Side-chain changes in a minibinder against a Pseudomonadota MFS transporter

The target is an MFS transporter from Pseudomonadota, possibly just one domain of it: DRALDDPEVQLGISGRSGPISIELQYRIPSENARDFYKFMCDVQRARTRNGAYDWSLSRDIADPDQWSERFRCPSWHDYLRLRSRRTLDDNALYRRVRAMHVGIEPIKVRRWLDLPSGSMRWREDAPDHGDDSLRIAG

The starting design is a minibinder of 67 residues: MELSREEKIYRMLRYRIFKIMDGSPIDEKEIAEILEEFREHAASLSPKMIKSTASALDDLLEEAAEQ

Computed backbone of the complex, before any changes:
Amino acid sequence: DRALDDPEVQLGISGRSGPISIELQYRIPSENARDFYKFMCDVQRARTRNGAYDWSLSRDIADPDQWSERFRCPSWHDYLRLRSRRTLDDNALYRRVRAMHVGIEPIKVRRWLDLPSGSMRWREDAPDHGDDSLRIAG
Amino acid sequence: MELSREEKIYRMLRYRIFKIMDGSPIDEKEIAEILEEFREHAASLSPKMIKSTASALDDLLEEAAEQ
Repeated sequence: DRALDDPEVQLGISGRSGPISIELQYRIPSENARDFYKFMCDVQRARTRNGAYDWSLSRDIADPDQWSERFRCPSWHDYLRLRSRRTLDDNALYRRVRAMHVGIEPIKVRRWLDLPSGSMRWREDAPDHGDDSLRIAG
Repeated sequence: MELSREEKIYRMLRYRIFKIMDGSPIDEKEIAEILEEFREHAASLSPKMIKSTASALDDLLEEAAEQ
């Protein structure tokens, strides 16, 4: 998918900005949940091998077909490296996981810049960046 | 909630594509069969379901070419 080849960047970040939280949303028929879970164990290993940490997998309590995979990278640069390190085996695994997704739209990927909690300073002390148009804190 | 007939067909096609991809090795006869089955059901699917299924078939073909 063209949208997944180059991440969209509207927020003024640099390669040193981070941590970066990654969220992928899947729609998986409930009868396939056990198989999906087993494949996601392999996905966890691949993400971790490629530099991710704090990996988790969750189901929507109100909509059990809906799943959320989350993990973090220390910086934007580290996230881009994680993507470039994907092997042929990683890609084969991801194709199989993608095949299990029955959502009409492609798997939704969101990439979040994690902001420091309890910080008293805003943007004026961000040495890597001059853009002050942060829209969402999350 | 009960799935529509359209959704059931779509999910069946997607499940079959996954099962073929997960084979070791991927069986090219099954690829031919699922392509035919997709063609047979295309009139019963919404444009978005067709696009999604076609994308999954492209992934299957790519995987088969790499094995």

The site on the target has three parts. One helix carries the basic R95, R96 and R98 alongside the nonpolar A92, A99 and M100. A loop follows, from H101 to P106, and another helix contributes N32, D35 and F39. The binder meets this surface with helix 1, from Y10 to D22, and helix 3, from K48 to E66. All the structures here, and every gain, loss or tie, are computed rather than measured. Each variant is built on the best design so far, called the baseline.

The first variant combines R11K and E63G and is about level with the start by the score. Binder R11 lies against target P29 and forms a salt bridge with D65, though close to the like charge of R27; lysine finds no lasting partner. Glycine gives up the salt bridges from binder E63 to target R95 and R96. Binder Y15 also loses its contact with target N32, and M21 its backbone hydrogen bond to target R96. The contacts do not explain why so much loss costs so little, and neither change is kept.

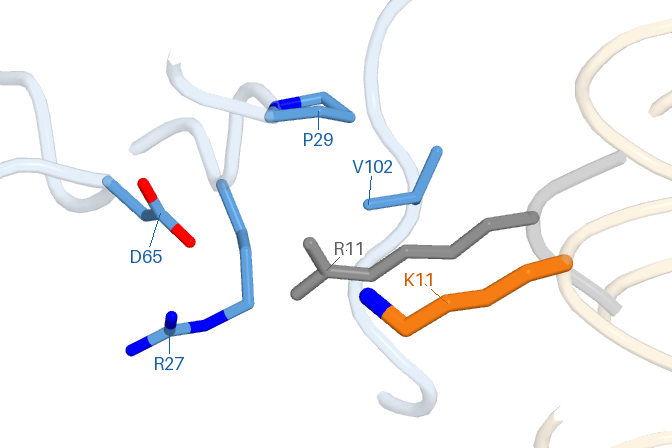
R11K near target R27, P29 and D65, with the old side chain in gray, the new one in orange and target residues in blue. Only one of the repeated predictions is pictured each time, with dashes for its possible hydrogen bonds; some don't hold up in repeat predictions, and the text doesn't count them.

R11Y with R14V is predicted to weaken binding greatly. In the baseline, binder R14 hydrogen-bonds to the backbone of target A99 and H101 and leans on V102. Arginine suits the end of a helix, where backbone carbonyls are exposed, while valine has neither the reach nor a side-chain donor. That is a plausible cause, but the variant cannot be placed reliably on the target, and R11Y may share the blame.

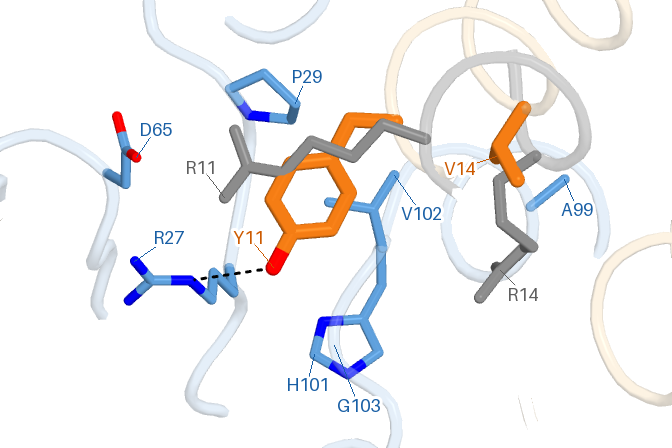
R11Y and R14V with target P29, D65, A99, H101 and V102.

Y10W with E62D is far inferior by the score. Binder Y10 hydrogen-bonds to the backbone of target V102 and rests against V102 and I104, whereas binder E62 has no consistent partner. Suspicion therefore falls on swapping the tyrosine for a larger ring with no hydroxyl, though the changes are not separated and the modelled placement is too uncertain to inspect.

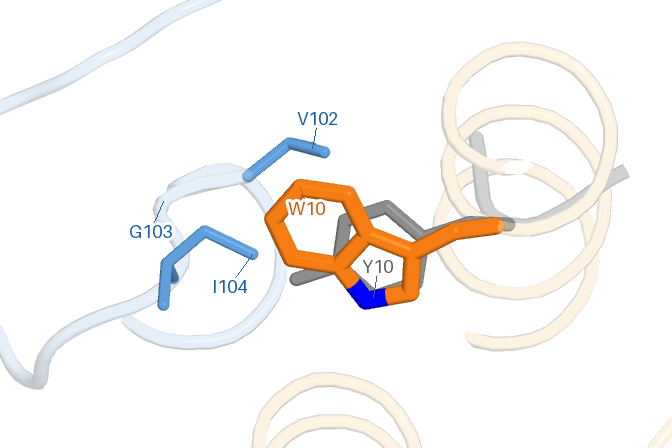
Y10W beside target V102, G103 and I104.

Reversing two charges with D59K and E62R is expected to hurt badly. Binder D59 forms a salt bridge with target R98, and the changes put positive side chains on the stretch that faces the target's arginines. Repulsion is the natural inference, although there is no trustworthy model of this complex to confirm it.

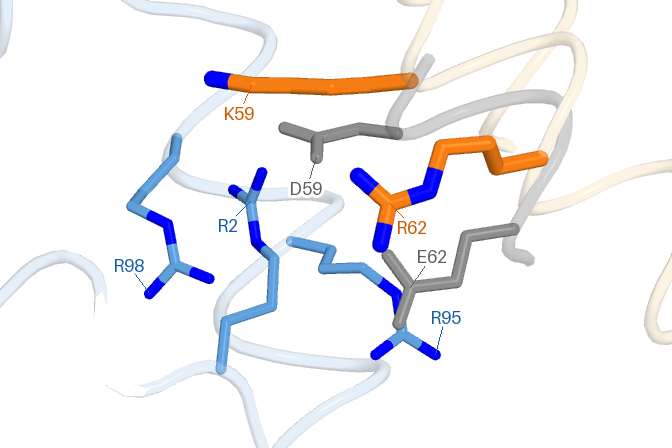
D59K and E62R with target R2, R95 and R98.

E63F alone is predicted to destabilize the complex. The ring lies against target A92 and R95, but the glutamate's salt bridges to R95 and R96 are gone. Since the glycine variant lost those too and held level, charge is probably not the whole story; a bulky ring may also fit poorly here. The starting design remains the baseline.

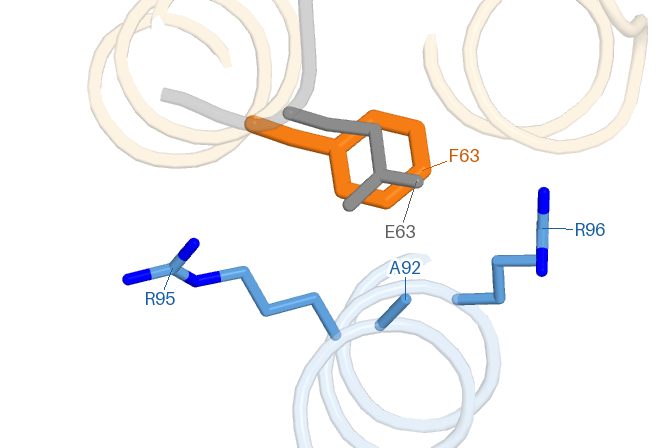
E63F beside target A92, R95 and R96.

S52A with S55R is predicted to strengthen binding. Binder S52 only grazes target G103 and I104, and S55 holds nothing steadily. Now the alanine sits against target I104, while the arginine hydrogen-bonds to the I104 backbone and lies along P106. Helix 3 seems to gain a hold on the loop that the small polar serines could not provide. This comparison does not divide the credit, and both changes enter the baseline.

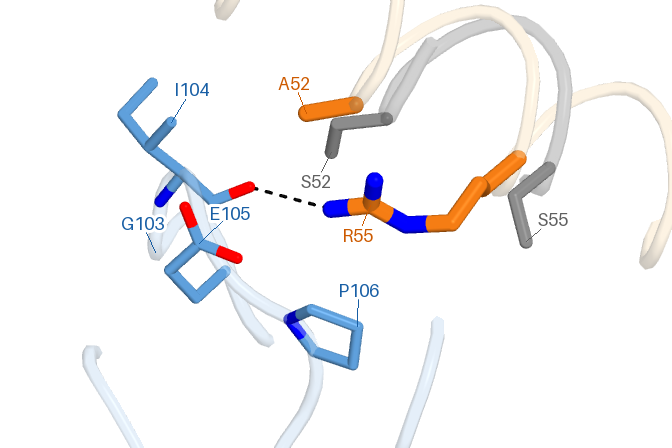
S52A and S55R with target G103, I104, E105 and P106.

On this baseline, R11I with R14F is expected to hurt severely, and no dependable binding arrangement emerges. Neither hydrophobic side chain can reproduce what the arginines offer: a salt bridge to target D65 from position 11, and hydrogen bonds to the target backbone at A99 and H101 from position 14. The result resembles the earlier replacement of this pair and again leaves the two positions unresolved.

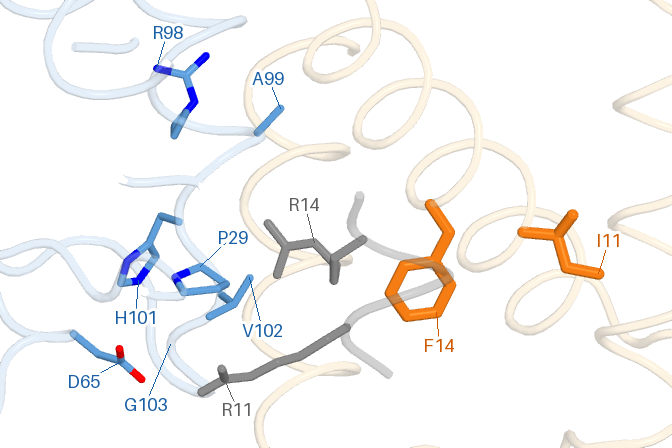
R11I and R14F, laid onto the earlier design's pose, with target P29, D65, A99, H101 and V102.

D59W with E63D is inferior by the score. The shorter acid at binder position 63 still pairs with target R95 and R96. Tryptophan spreads over target R95, R98 and A99, but forfeits the salt bridges that D59 makes to target R2 and R98 in this baseline. The added surface may not repay the lost charge pairing, though the shortening at 63 could also contribute.

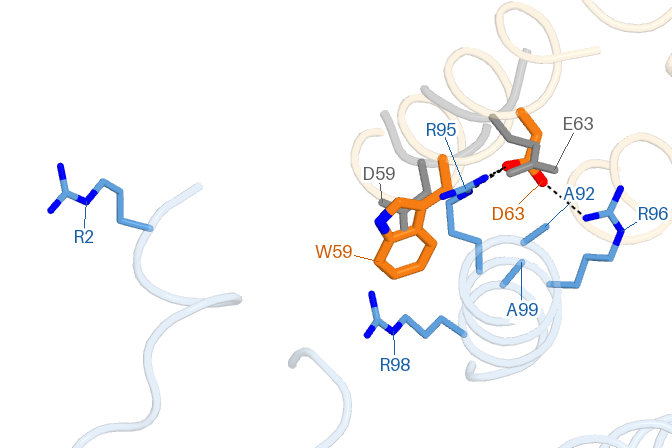
D59W and E63D among target R2, R95, R96, R98 and A99.

S24D with E66D leaves predicted binding about the same. Binder position 24, in a loop, has no stable contact as either serine or aspartate, and position 66 keeps its salt bridge to target R95 with the shorter acid. Little changes at the interface, and the baseline stands.

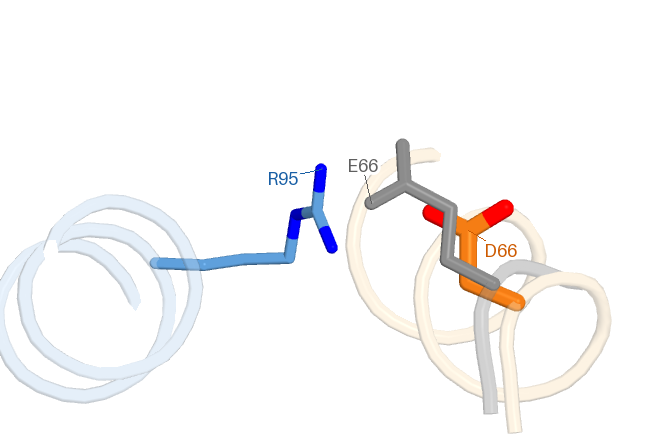
E66D beside target R95.

E63L is predicted to weaken binding. Leucine makes nonpolar contact with target A92, R95 and R96, but glutamate already touches A92 and R95 and also pairs with the arginines. As with phenylalanine, a sizeable hydrophobe appears to be a poor trade in the present surroundings.

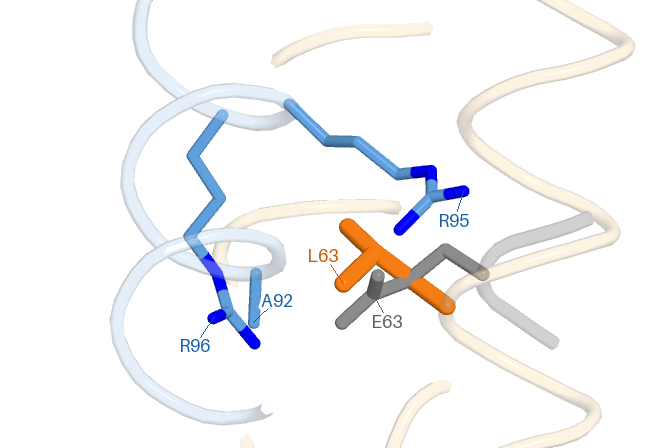
E63L with target A92, R95 and R96.

M21V together with E63L is superior by the score. Leucine touches the same target residues as before. Binder M21 lies across target R95, R96 and A99, whereas valine sits against R96 and M100 and preserves the backbone hydrogen bond to R96. Nearby, binder F18 moves from target F39 and A99 to N32 and D35, and binder D22 comes near the like charge of target D35.

Only M21V distinguishes this variant from the previous one, so it earns the credit when leucine is present. Perhaps the shorter side chain lets the helices settle into a position that suits L63. Valine is not tested alone, and both changes are carried forward.

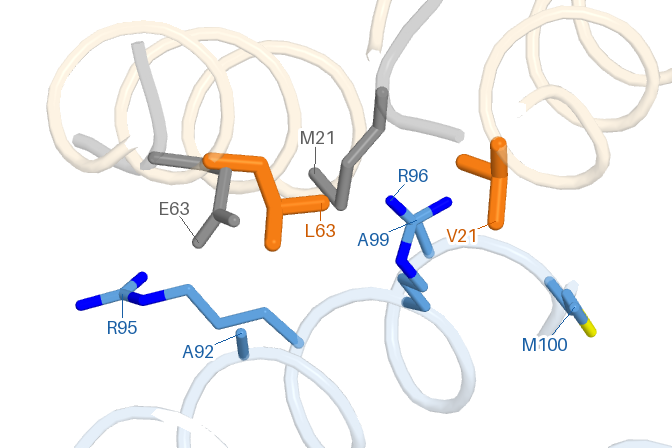
M21V and E63L with target A92, R95, R96, A99 and M100.

The reversion R55S is predicted to destabilize the complex markedly. Serine loses the hydrogen bond to the backbone of target I104 and the contact with P106, and gains nothing steady in return. Because binder A52 stays in place, this isolates the arginine as an important member of the earlier pair, probably through its long reach to the loop.

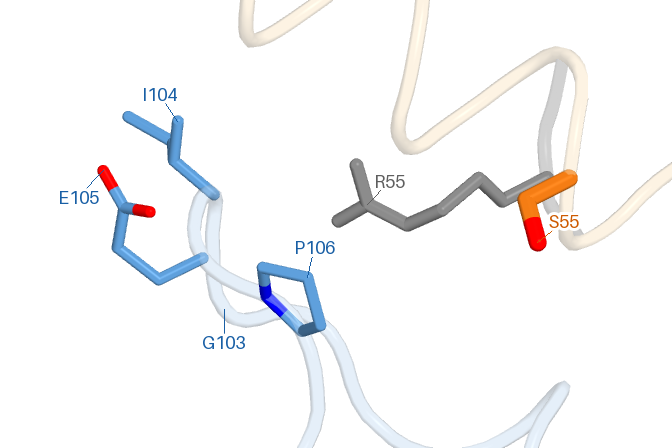
R55S beside target G103, I104, E105 and P106.

F18I with E66Q is much inferior by the score. Isoleucine touches target P29 and N32, giving up the ring's contacts with D35 and M100, while glutamine touches target A92 and hydrogen-bonds to R95. The effects spread: binder Y10 shifts its hydrogen bond from the backbone of target V102 to G103, binder G23 loses its backbone hydrogen bond to target R96, and binder A56 leaves target A99. New contacts from binder E7 to target I104 and binder V21 to target F39 evidently do not compensate. The ring may help to seat helix 1, but E66Q cannot be excluded as a cause.

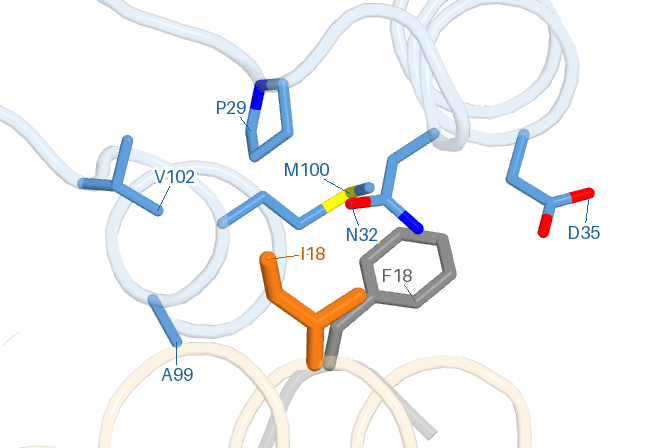
F18I among target P29, N32, D35 and M100.

G23P is expected to hurt a great deal. The binder's backbone hydrogen bond to target R96 survives, binder S24 adds one to the same arginine, and binder D59 gains contact with target R98, so the contacts do not account for the result. Proline may strain a loop that relies on glycine's backbone freedom.

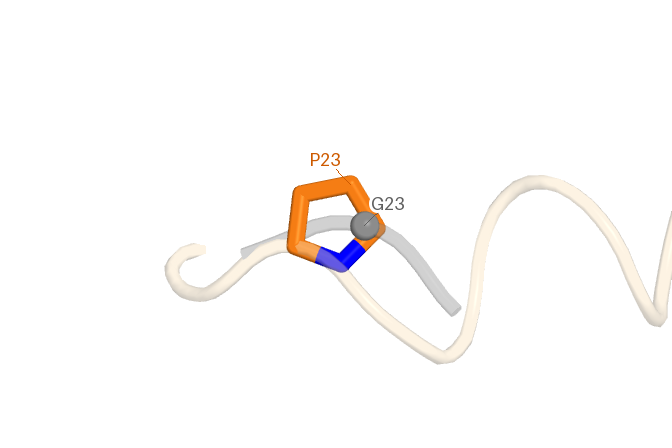
G23P in the binder's loop, with no target residue close enough to be drawn.

With K48L, the predicted stability of the complex is essentially unchanged. Lysine and leucine both rest against target I104, which suggests that an aliphatic stretch of side chain is enough here. The baseline keeps its lysine.

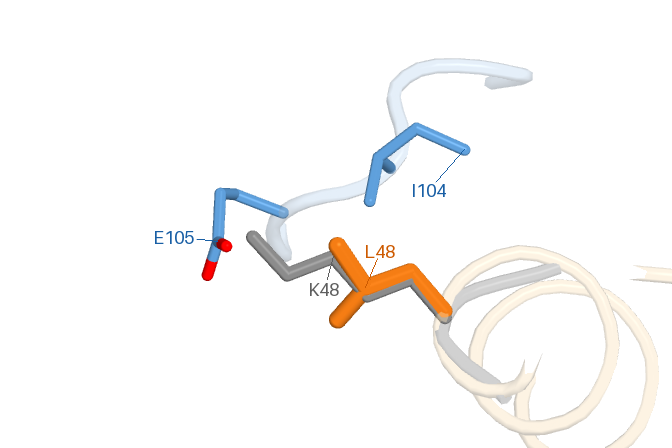
K48L beside target I104 and E105.

R14Q is predicted to weaken binding sharply, and the binder can no longer be positioned with confidence. This time binder R11 is untouched, so the loss belongs to position 14. Glutamine can donate hydrogen bonds, but it is shorter and neutral. Engaging the target backbone at A99 and H101 appears to need arginine's length and charged tip, which also fits the valine and phenylalanine variants.

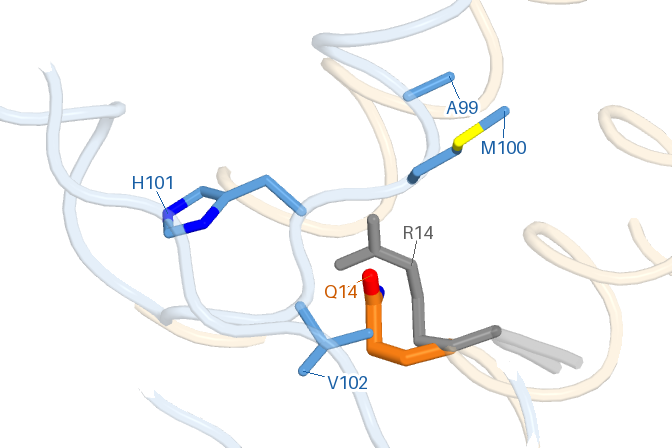
R14Q with target A99, M100, H101 and V102.

Y15Q is expected to help. In the baseline the tyrosine only brushes target N32, whereas glutamine forms a hydrogen bond with it. Two amides can offer each other both donor and acceptor, so the gain plausibly comes from replacing an underused ring with a matched polar partner. The change joins the baseline.

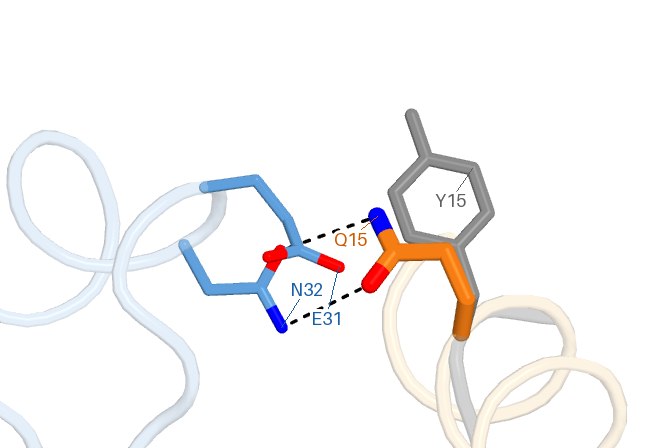
Y15Q beside target E31 and N32.

R55S, repeated with Q15 in the binder, is again far inferior by the score. The hydrogen bond to the backbone of target I104 and the contact with P106 disappear as before. The new bond on helix 1 apparently cannot substitute for this attachment on helix 3, and the arginine stays.

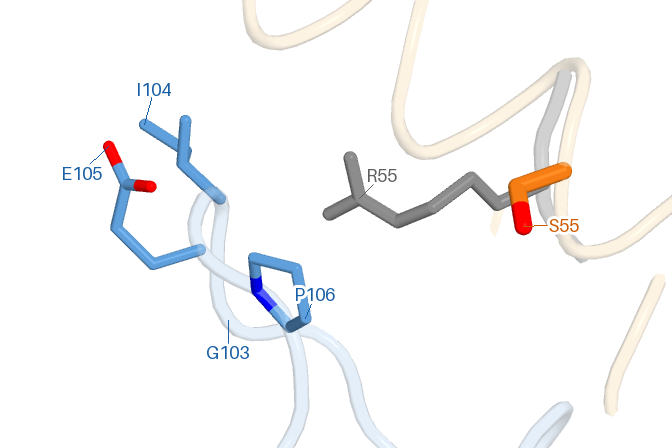
R55S in the Q15 design, with target G103, I104, E105 and P106.

The best design overall carries Y15Q, M21V, S52A, S55R and E63L. It is far superior to the start by the score, and its interface is predicted with confidence.

Its sequence is: MELSREEKIYRMLRQRIFKIVDGSPIDEKEIAEILEEFREHAASLSPKMIKATARALDDLLELAAEQ

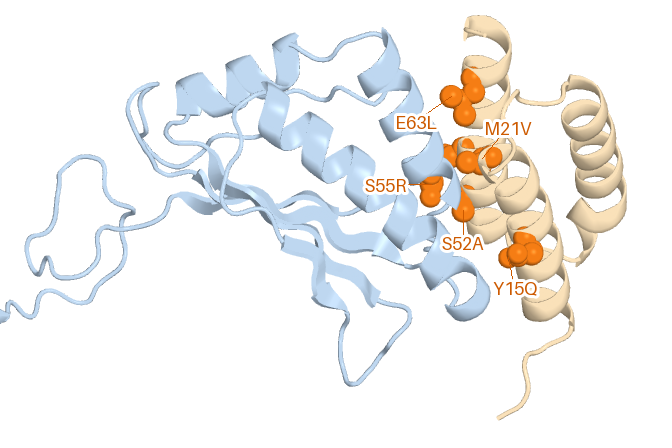
The whole final complex, with the target in pale blue, the binder in pale orange and side chains that differ from the start as orange spheres.

Above all, the predictions favor a binder that reaches the target's exposed backbone from A99 to I104. Arginines at binder positions 14 and 55 do this, and single changes show that each is very costly to lose. Binder Y10 bonds to the same stretch and A52 adds a small nonpolar contact, though the evidence for both comes from paired changes. Position 48 accepts lysine or leucine against target I104.

Along the target's helices, the predictions favor glutamine at binder position 15 to pair with target N32, and a compact valine at 21 together with leucine at 63 around target R96. They also point, less directly, to keeping the aromatic F18 against target M100 and an acid at 59 facing target R98, while either acid serves at 66. They argue against shortening the arginines at 14 and 55, placing positive charges at both 59 and 62, putting proline at 23, and introducing a large hydrophobe at 63 while methionine remains at 21.